# Nanobody substitutions against a phosphopantetheine-binding protein

Target, a phosphopantetheine-binding protein: MNEQAFANELAKLLEVTVDQLHVDAALGHFDNWDSLTQISVLALVRDQYQRTLSNDVFDKIATYGELLASINEAGSEGKRK

Starting nanobody, numbered sequentially along the chain: QVQLQESGGGLVQAGGSLRLSCTYSGQTLGPPAVGWFRQAPGKERETVATILLSIGITQYADAVKGRFTISRDNAKDTVYLEMNSLKPEDTAVYYCASITFTPGGAFERNWGQGTQVTVSS

This is the structural model for those sequences.
Amino acid sequence: MNEQAFANELAKLLEVTVDQLHVDAALGHFDNWDSLTQISVLALVRDQYQRTLSNDVFDKIATYGELLASINEAGSEGKRK
Amino acid sequence: QVQLQESGGGLVQAGGSLRLSCTYSGQTLGPPAVGWFRQAPGKERETVATILLSIGITQYADAVKGRFTISRDNAKDTVYLEMNSLKPEDTAVYYCASITFTPGGAFERNWGQGTQVTVSS
């Protein structure tokens, strides 16, 4: 997965700069982190990165680093294709 | 580039029902998701319901669960909000919004102009 490309896209969704997306950044701190953005991230990850996150992932994670880890875990299972 | 048009608002008595429609148009990329938001006078805009257009996953604000239903008709490029058991506190301007891909690979948040819903007691 191209993490730089993902960070750039997420920053655009959140209307922030990519520098604000450090691994400890609390996603809920951003004004645009609403359910429309969250559900759109699921689509982005599925369509552009060929990974399917569960729709409850945002109940389990709080930071940008945790989101990245969830995306990477989805790619490592080997059953997805 | 994606344009959103709401319709179906109006005046209704408490306990009544309305169905809002949001038609989206523009580039052929289509939005991955559409949401309904509302803003009452003097309050911040809040999320009402969202839907992922590809597979129909939905989310609802607690205040509307069991009373409102978001749905889609992808053949008509339309998302609906069925509002039942309406209360005066549901009075607001309702907006649909989407996040879409633009040419050049960027996401863009797009808003409709809004439709007024007024629930009288």

Every structure and binding outcome described here was computed, and none was measured.

## Gly105Thr/Phe107Val

In the binder's CDR3, Gly105 grazed target Glu9, while Phe107 lay against target Glu9, Leu13 and Leu44. Replacing both was predicted to be neutral, and the starting design was kept. Val107 met target Lys12 and Leu13, and Thr105 brushed Lys12. Binder Leu52 and Phe101 picked up contacts with target Ala43 and Leu13, which may have offset the loss of the ring.

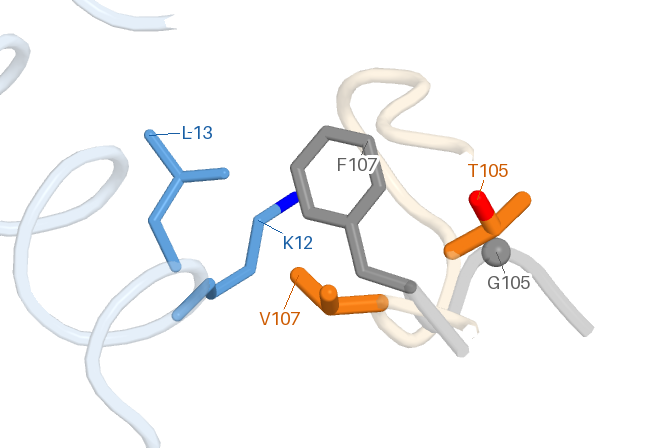
Phe107Val and Gly105Thr near target Lys12 and Leu13, with the old binder laid onto the new pose, old side chains in gray, new ones in orange and target residues in blue. The close-ups each come from a single predicted structure, whose polar contacts are dashed; the text follows the consensus of the predictions, so the two can differ.

## Ile57Tyr

Binder Ile57, in CDR2, rested against target Asn55. Tyrosine here was predicted to be beneficial and was carried forward. Tyr57 kept that contact, reached target Ile39 and hydrogen-bonded to the backbone of Asn55. It probably suited the site because its ring could cover a hydrophobic side chain while its hydroxyl found a polar partner.

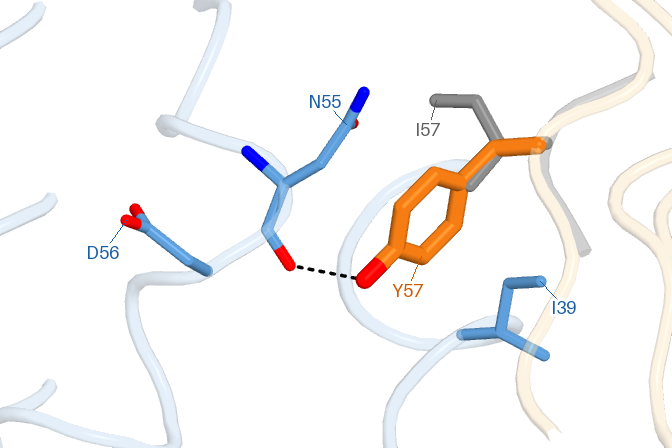
Ile57Tyr with target Ile39, Asn55 and Asp56.

## Pro32Ile/Thr50Val

Binder Pro32 in CDR1 touched target Ala43. Thr50 in CDR2 sat against target Ser35 and Leu36, with a hydrogen bond to Ser35. The pair was predicted to be advantageous and joined the best design so far. Ile32 lay against target Ser40, while Val50 gave up the hydrogen bond and added target Ile39 to its contacts. Valine has nearly threonine's shape and may have better matched these largely hydrophobic neighbors, although neither substitution was tried alone.

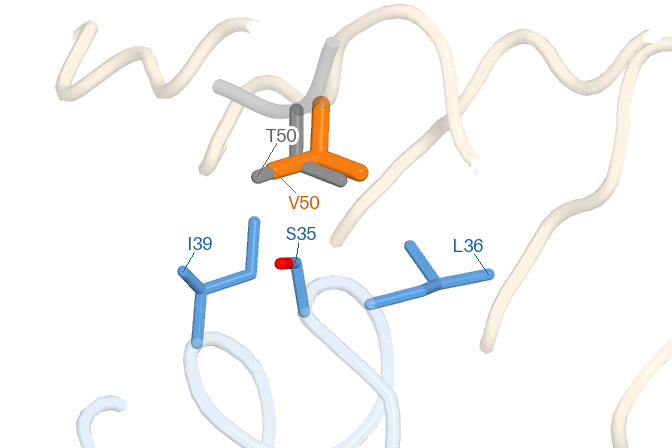
Thr50Val with target Ser35, Leu36 and Ile39.

## Ile55Asp/Gln59Arg

These CDR2 residues were only loosely engaged, Ile55 with target Arg46 and Gln59 with target Ser35, Ile39 and Asn55. The variant was predicted to be beneficial, and both substitutions were retained. Binder Asp55 formed a salt bridge with Arg46, and Arg59 hydrogen-bonded to target Gln38 while lying along Ile39. Turning marginal contacts into specific polar ones was the likely gain, though the share of each was unresolved.

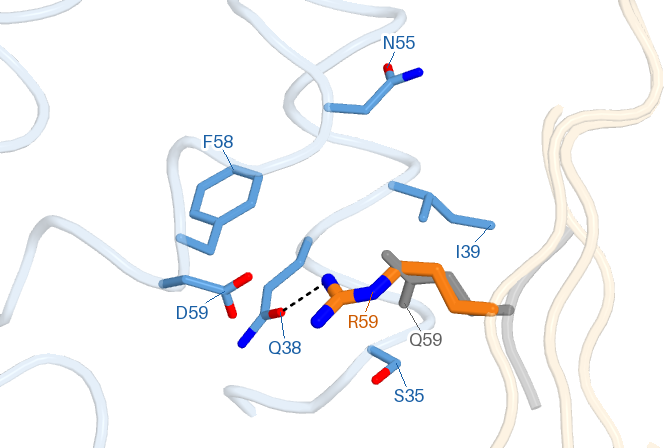
Gln59Arg with target Ser35, Gln38, Ile39 and Asn55.

## Ile32Phe/Leu52Ile

Binder Ile32 contacted target Ser40, and Leu52 in CDR2 contacted target Ile39. Together the substitutions were predicted to be deleterious and were dropped. Both new side chains kept their partners and also reached target Ala43, but binder Ser54 lost its hydrogen bond to target Arg46. The larger ring at 32 may have nudged the neighboring loop at the expense of that bond.

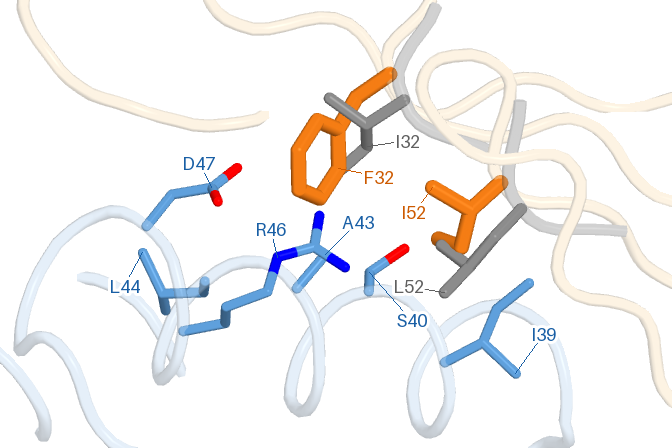
Leu52Ile and Ile32Phe with target Ile39, Ser40, Ala43 and Arg46.

## Tyr57Arg/Gly105Asn

Binder Tyr57 covered target Ile39 and Asn55, whereas Gly105 only skimmed target Glu9. This variant was predicted to be severely damaging and was discarded. It could not be placed reliably on the target, so its contacts were unknown. Putting a flexible, charged chain where a ring had covered Ile39 was a plausible cause, but Asn105 could also have contributed.

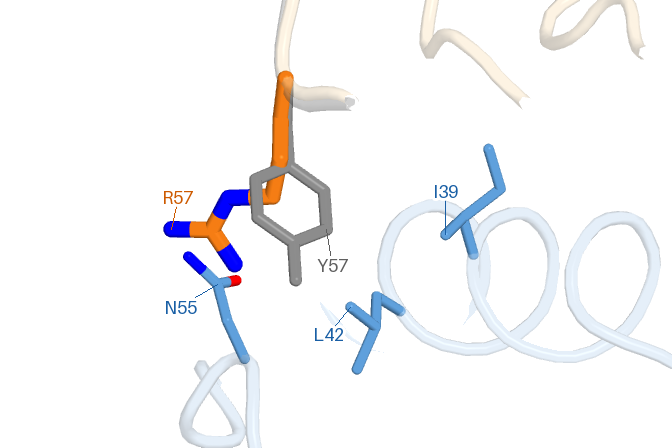
Tyr57Arg, laid onto the earlier design's pose, with target Ile39, Leu42 and Asn55.

## Ala33Asn/Ile99Tyr

Ala33 in the binder's CDR1 touched target Ile39, and Ile99 in CDR3 nestled against target Leu13, Leu36 and Ser40. The combination was predicted to be strongly deleterious and was not kept. Yet Asn33 hydrogen-bonded to target Ser40 and the Leu36 backbone, and Tyr99 to target Asn32, Thr37 and the Leu13 backbone. Binder Ile32 and Leu52 meanwhile lost contact with Ser40 and Ile39, respectively. The new bonds may not have repaid the cost of burying larger polar groups and disturbing the surrounding fit.

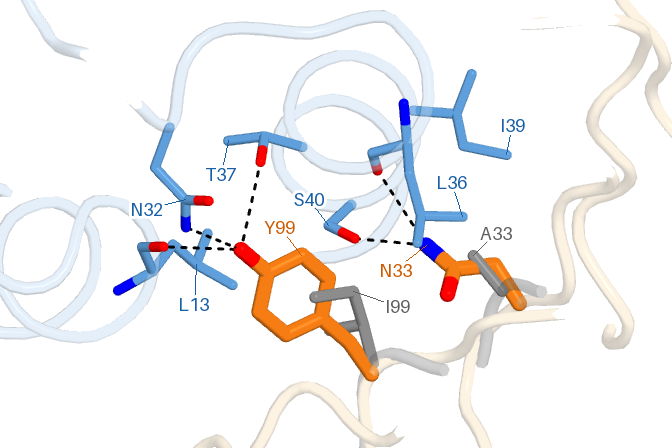
Ile99Tyr and Ala33Asn with target Leu13, Asn32, Leu36, Thr37, Ile39 and Ser40.

## Ala33Arg

Here binder Ala33, beside target Ile39, was changed alone. Arginine was predicted to be highly damaging, so alanine stayed. No dependable binding arrangement emerged. A long, charged side chain probably could not be accommodated against this largely hydrophobic stretch of helix.

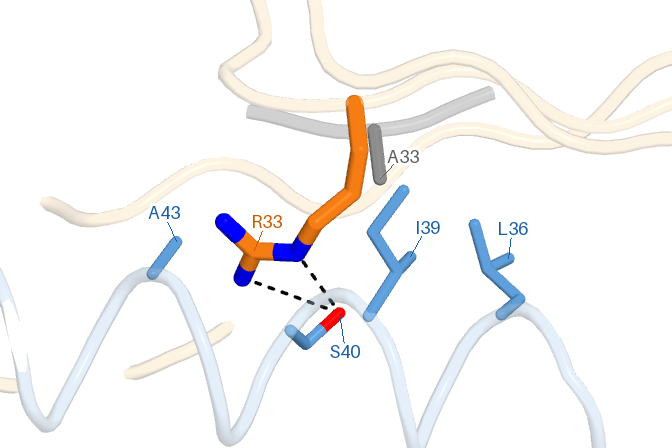
Ala33Arg with target Leu36, Ile39, Ser40 and Ala43.

## Phe101Ala/Arg109Leu

In CDR3, Phe101 leaned on target Gln48, while Arg109 made a salt bridge with target Asp34 and a hydrogen bond to target Thr37. The double substitution was predicted to be severely deleterious and was set aside. Its position on the target was uncertain. Leucine could make neither of arginine's polar interactions, which was the likeliest explanation, although the truncation at 101 was not assessed separately.

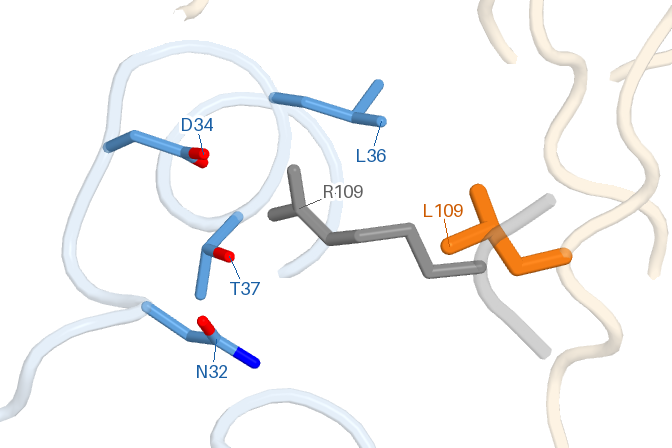
Arg109Leu with target Asn32, Asp34, Leu36 and Thr37.

## Tyr57Leu/Arg59Ile

Binder Tyr57 and Arg59 both touched target Ile39, with Tyr57 also meeting target Asn55 and Arg59 bonding to target Gln38. The aliphatic replacements were predicted to be tolerated, leaving the best design so far unchanged. Both still contacted Ile39, Ile59 added target Ser35, and the backbone of binder Gly105 gained a hydrogen bond to target Lys12. Continued coverage of Ile39, helped by these gains, may have balanced the lost contacts with Asn55 and Gln38.

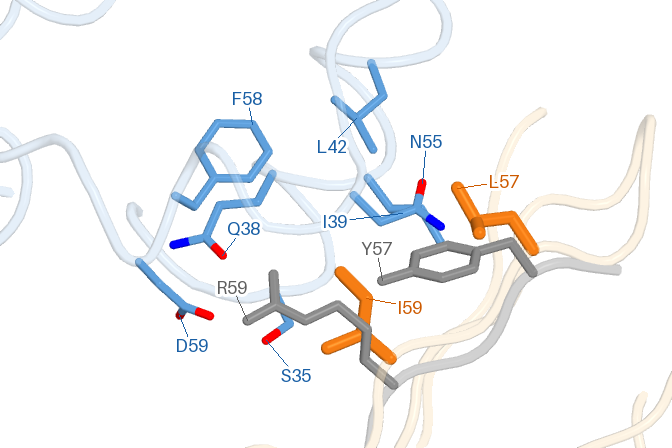
Arg59Ile and Tyr57Leu with target Ser35, Gln38, Ile39 and Asn55.

## Ser54Tyr/Gly105Arg

Ser54 in CDR2 hydrogen-bonded to target Arg46, and binder Gly105 lay just within reach of target Glu9. The predicted effect was neutral, and neither substitution was adopted. Tyr54 lay against Arg46, perhaps compensating for the hydrogen bond with ring contact. Arg105 made only glancing contact with Glu9, so the opposite charges yielded no salt bridge.

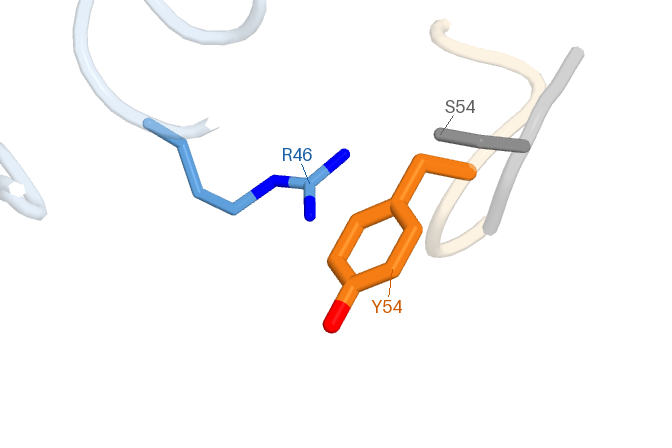
Ser54Tyr with target Arg46.

## Phe101Arg/Pro103Ala

Binder Phe101 rested on target Gln48, while Pro103, also in CDR3, had no consistent target contact. This variant was predicted to be advantageous and became the best design so far. Arg101 formed a salt bridge with target Glu9, and Ala103 remained out of steady contact. The charge pair was the more evident reason, though removing proline could also have relaxed the loop.

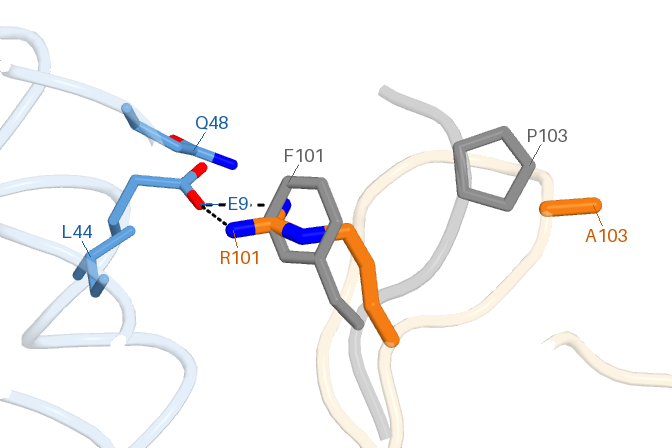
Phe101Arg and Pro103Ala with target Glu9, Leu44 and Gln48.

## Gly35Ser

Binder Gly35, in CDR1, made slight contact with target Leu36. Serine was predicted to be damaging, and glycine was retained. The new side chain pressed against Leu36, while binder Ala33 and Arg59 both lost contact with target Ile39. Glycine probably left room for Leu36, so that even a small addition held the target helix away.

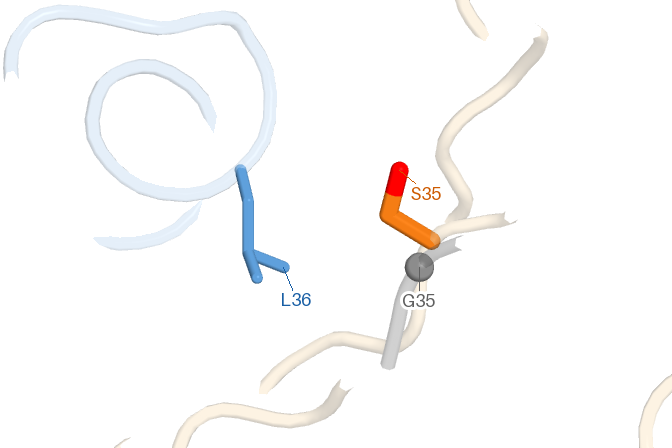
Gly35Ser with target Leu36.

## Ala33Ser/Phe107Leu

At this stage binder Ala33 touched target Ile39, and Phe107 touched target Glu9 and Leu13. The two substitutions were predicted to be beneficial and were carried forward, although binder Tyr57 lost a contact with target Leu42. Ser33 stayed against Ile39 and added a hydrogen bond to target Ser40, while Leu107 met target Leu13 and Leu44. Serine apparently supplied a bond with little extra bulk, and leucine suited its aliphatic neighbors, but either could have driven the result.

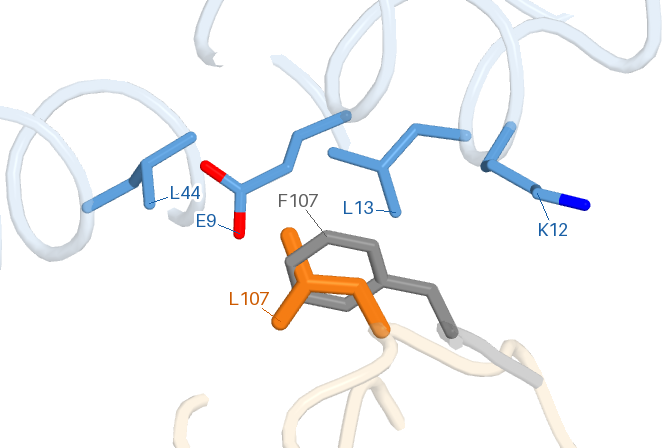
Phe107Leu with target Glu9, Lys12, Leu13 and Leu44.

## Ser54Thr/Tyr57His

Binder Ser54 was hydrogen-bonded to target Arg46, and Tyr57 lay across target Ile39 and Asn55. The pair was predicted to be deleterious and was left behind. Thr54 preserved the bond, and His57 kept both contacts and hydrogen-bonded to Asn55, but binder Ser33 slipped off Ile39. These small differences did not clearly explain the result, though histidine may have covered Ile39 less well.

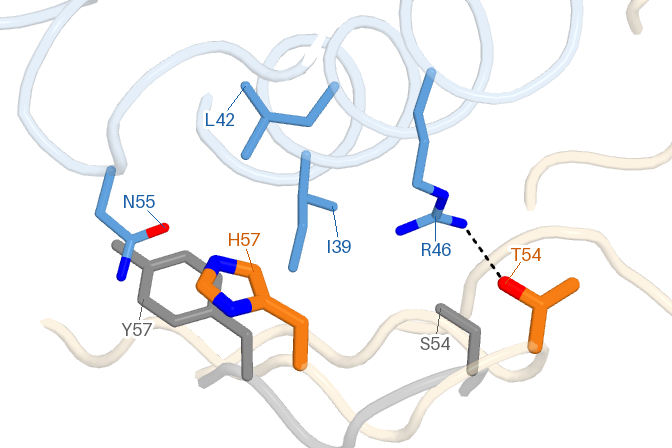
Tyr57His and Ser54Thr with target Ile39, Leu42, Arg46 and Asn55.

## Ile51Trp/Ser54Val

Ile51 in CDR2 only grazed target Ile39, while binder Ser54 held its hydrogen bond to target Arg46. This combination was predicted to be damaging and was not adopted. Trp51 engaged Ile39 no more closely, Val54 merely brushed Arg46, and binder Leu52 lost contact with target Ala43. Valine offered the arginine neither a hydroxyl nor a ring, and tryptophan's bulk may also have distorted the loop.

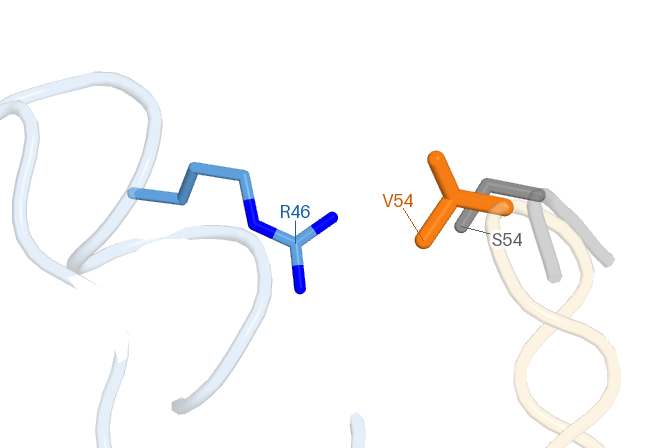
Ser54Val with target Arg46.

## Leu29Arg/Leu52Ile

Leu29 in CDR1 had no persistent contact with the target, and binder Leu52 sat against target Ile39 and Ala43. The variant was predicted to be advantageous, and both substitutions were kept. Arg29 had no steady partner either, and Ile52 touched the same residues as before. Elsewhere, binder Tyr57 regained target Leu42 and Arg109 met target Leu36, suggesting a subtle change in seating. Because Leu52Ile had also appeared in the deleterious pairing with Ile32Phe, it could not be credited alone.

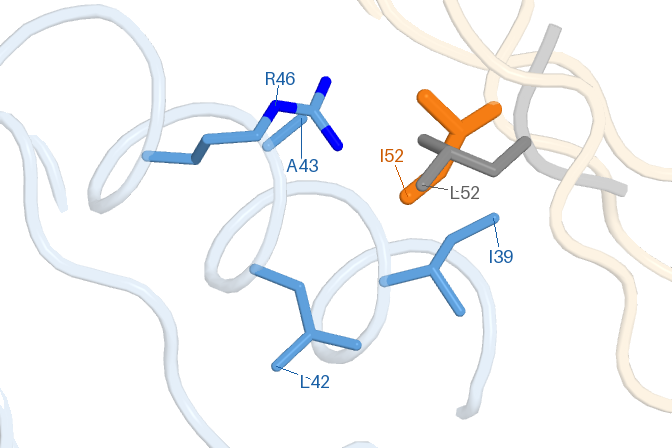
Leu52Ile with target Ile39, Leu42, Ala43 and Arg46.

## Ser33Trp/Ile99Asn

Binder Ser33 touched target Ile39 and bonded to target Ser40, while Ile99 contacted target Leu13, Leu36 and Ser40. These replacements were predicted to be tolerated, and the best design so far stood. Trp33 spread across Leu36, Ile39 and Ser40, both new residues hydrogen-bonded to Ser40, and Asn99 no longer reached Leu13. The nanobody shifted, with its Ile52 gaining target Leu42 and its Tyr57 gaining target Arg46 and Thr52, while its Phe37 and Val50 lost contacts around target Asp34 to Leu36. The shift and the change at 99 may have made room for tryptophan.

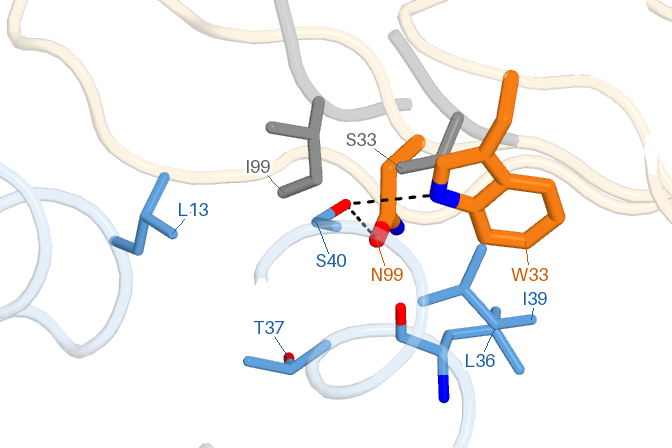
Ser33Trp and Ile99Asn with target Leu13, Leu36, Thr37, Ile39 and Ser40.

## The final design and what the target favors

The best design overall was the one completed by Leu29Arg/Leu52Ile. It also carried Pro32Ile, Ala33Ser, Thr50Val, Ile55Asp, Ile57Tyr, Gln59Arg, Phe101Arg, Pro103Ala and Phe107Leu. It was predicted to be far better than the starting nanobody, with a confidently modelled interface.

Final sequence: QVQLQESGGGLVQAGGSLRLSCTYSGQTRGPISVGWFRQAPGKERETVAVIILSDGYTRYADAVKGRFTISRDNAKDTVYLEMNSLKPEDTAVYYCASITRTAGGALERNWGQGTQVTVSS

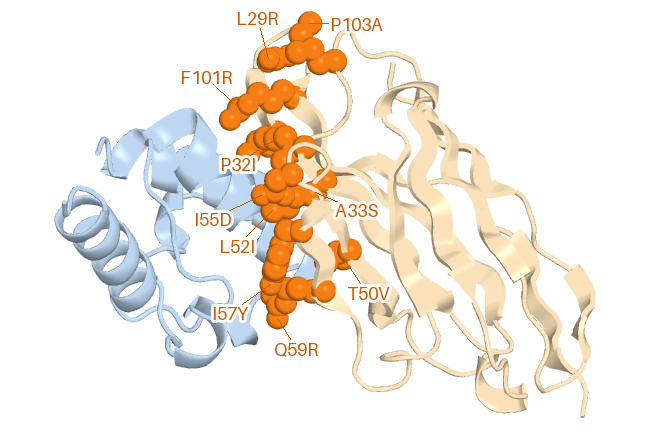
The final complex, with the target in pale blue, the binder in pale orange and side chains that differ from the start as orange spheres.

The predictions favored close hydrophobic coverage of target Leu36, Ile39 and Leu13. Binder Phe37 in the framework, Val50 and Ile99 met Leu36, while Val50, Ile52 and Tyr57 met Ile39, and Ile99 and Leu107 met Leu13. Medium-sized aliphatic side chains suited most of these sites. Tyrosine at 57 was the only substitution predicted to help when made alone.

Around this core, the predictions favored complementary charges: binder Asp55 for target Arg46, Arg101 for target Glu9 and Arg109 for target Asp34. Hydrogen bonds joined binder Ser33, Ser54, Arg59, Arg101 and Arg109 to target Ser40, Arg46, Gln38, Gln48 and Thr37, respectively. Those from 54 and 59 appeared replaceable by suitable packing.

The clearest things to avoid were arginine at binder position 33 and even a small side chain in place of Gly35. Paired substitutions also argued, less directly, against losing Arg109, placing arginine or histidine at 57, threonine or valine at 54, phenylalanine at 32 or tryptophan at 51, and combining Asn33 with Tyr99. Extra contacts were generally not favored when they came at the cost of the close fit around target Leu36 and Ile39.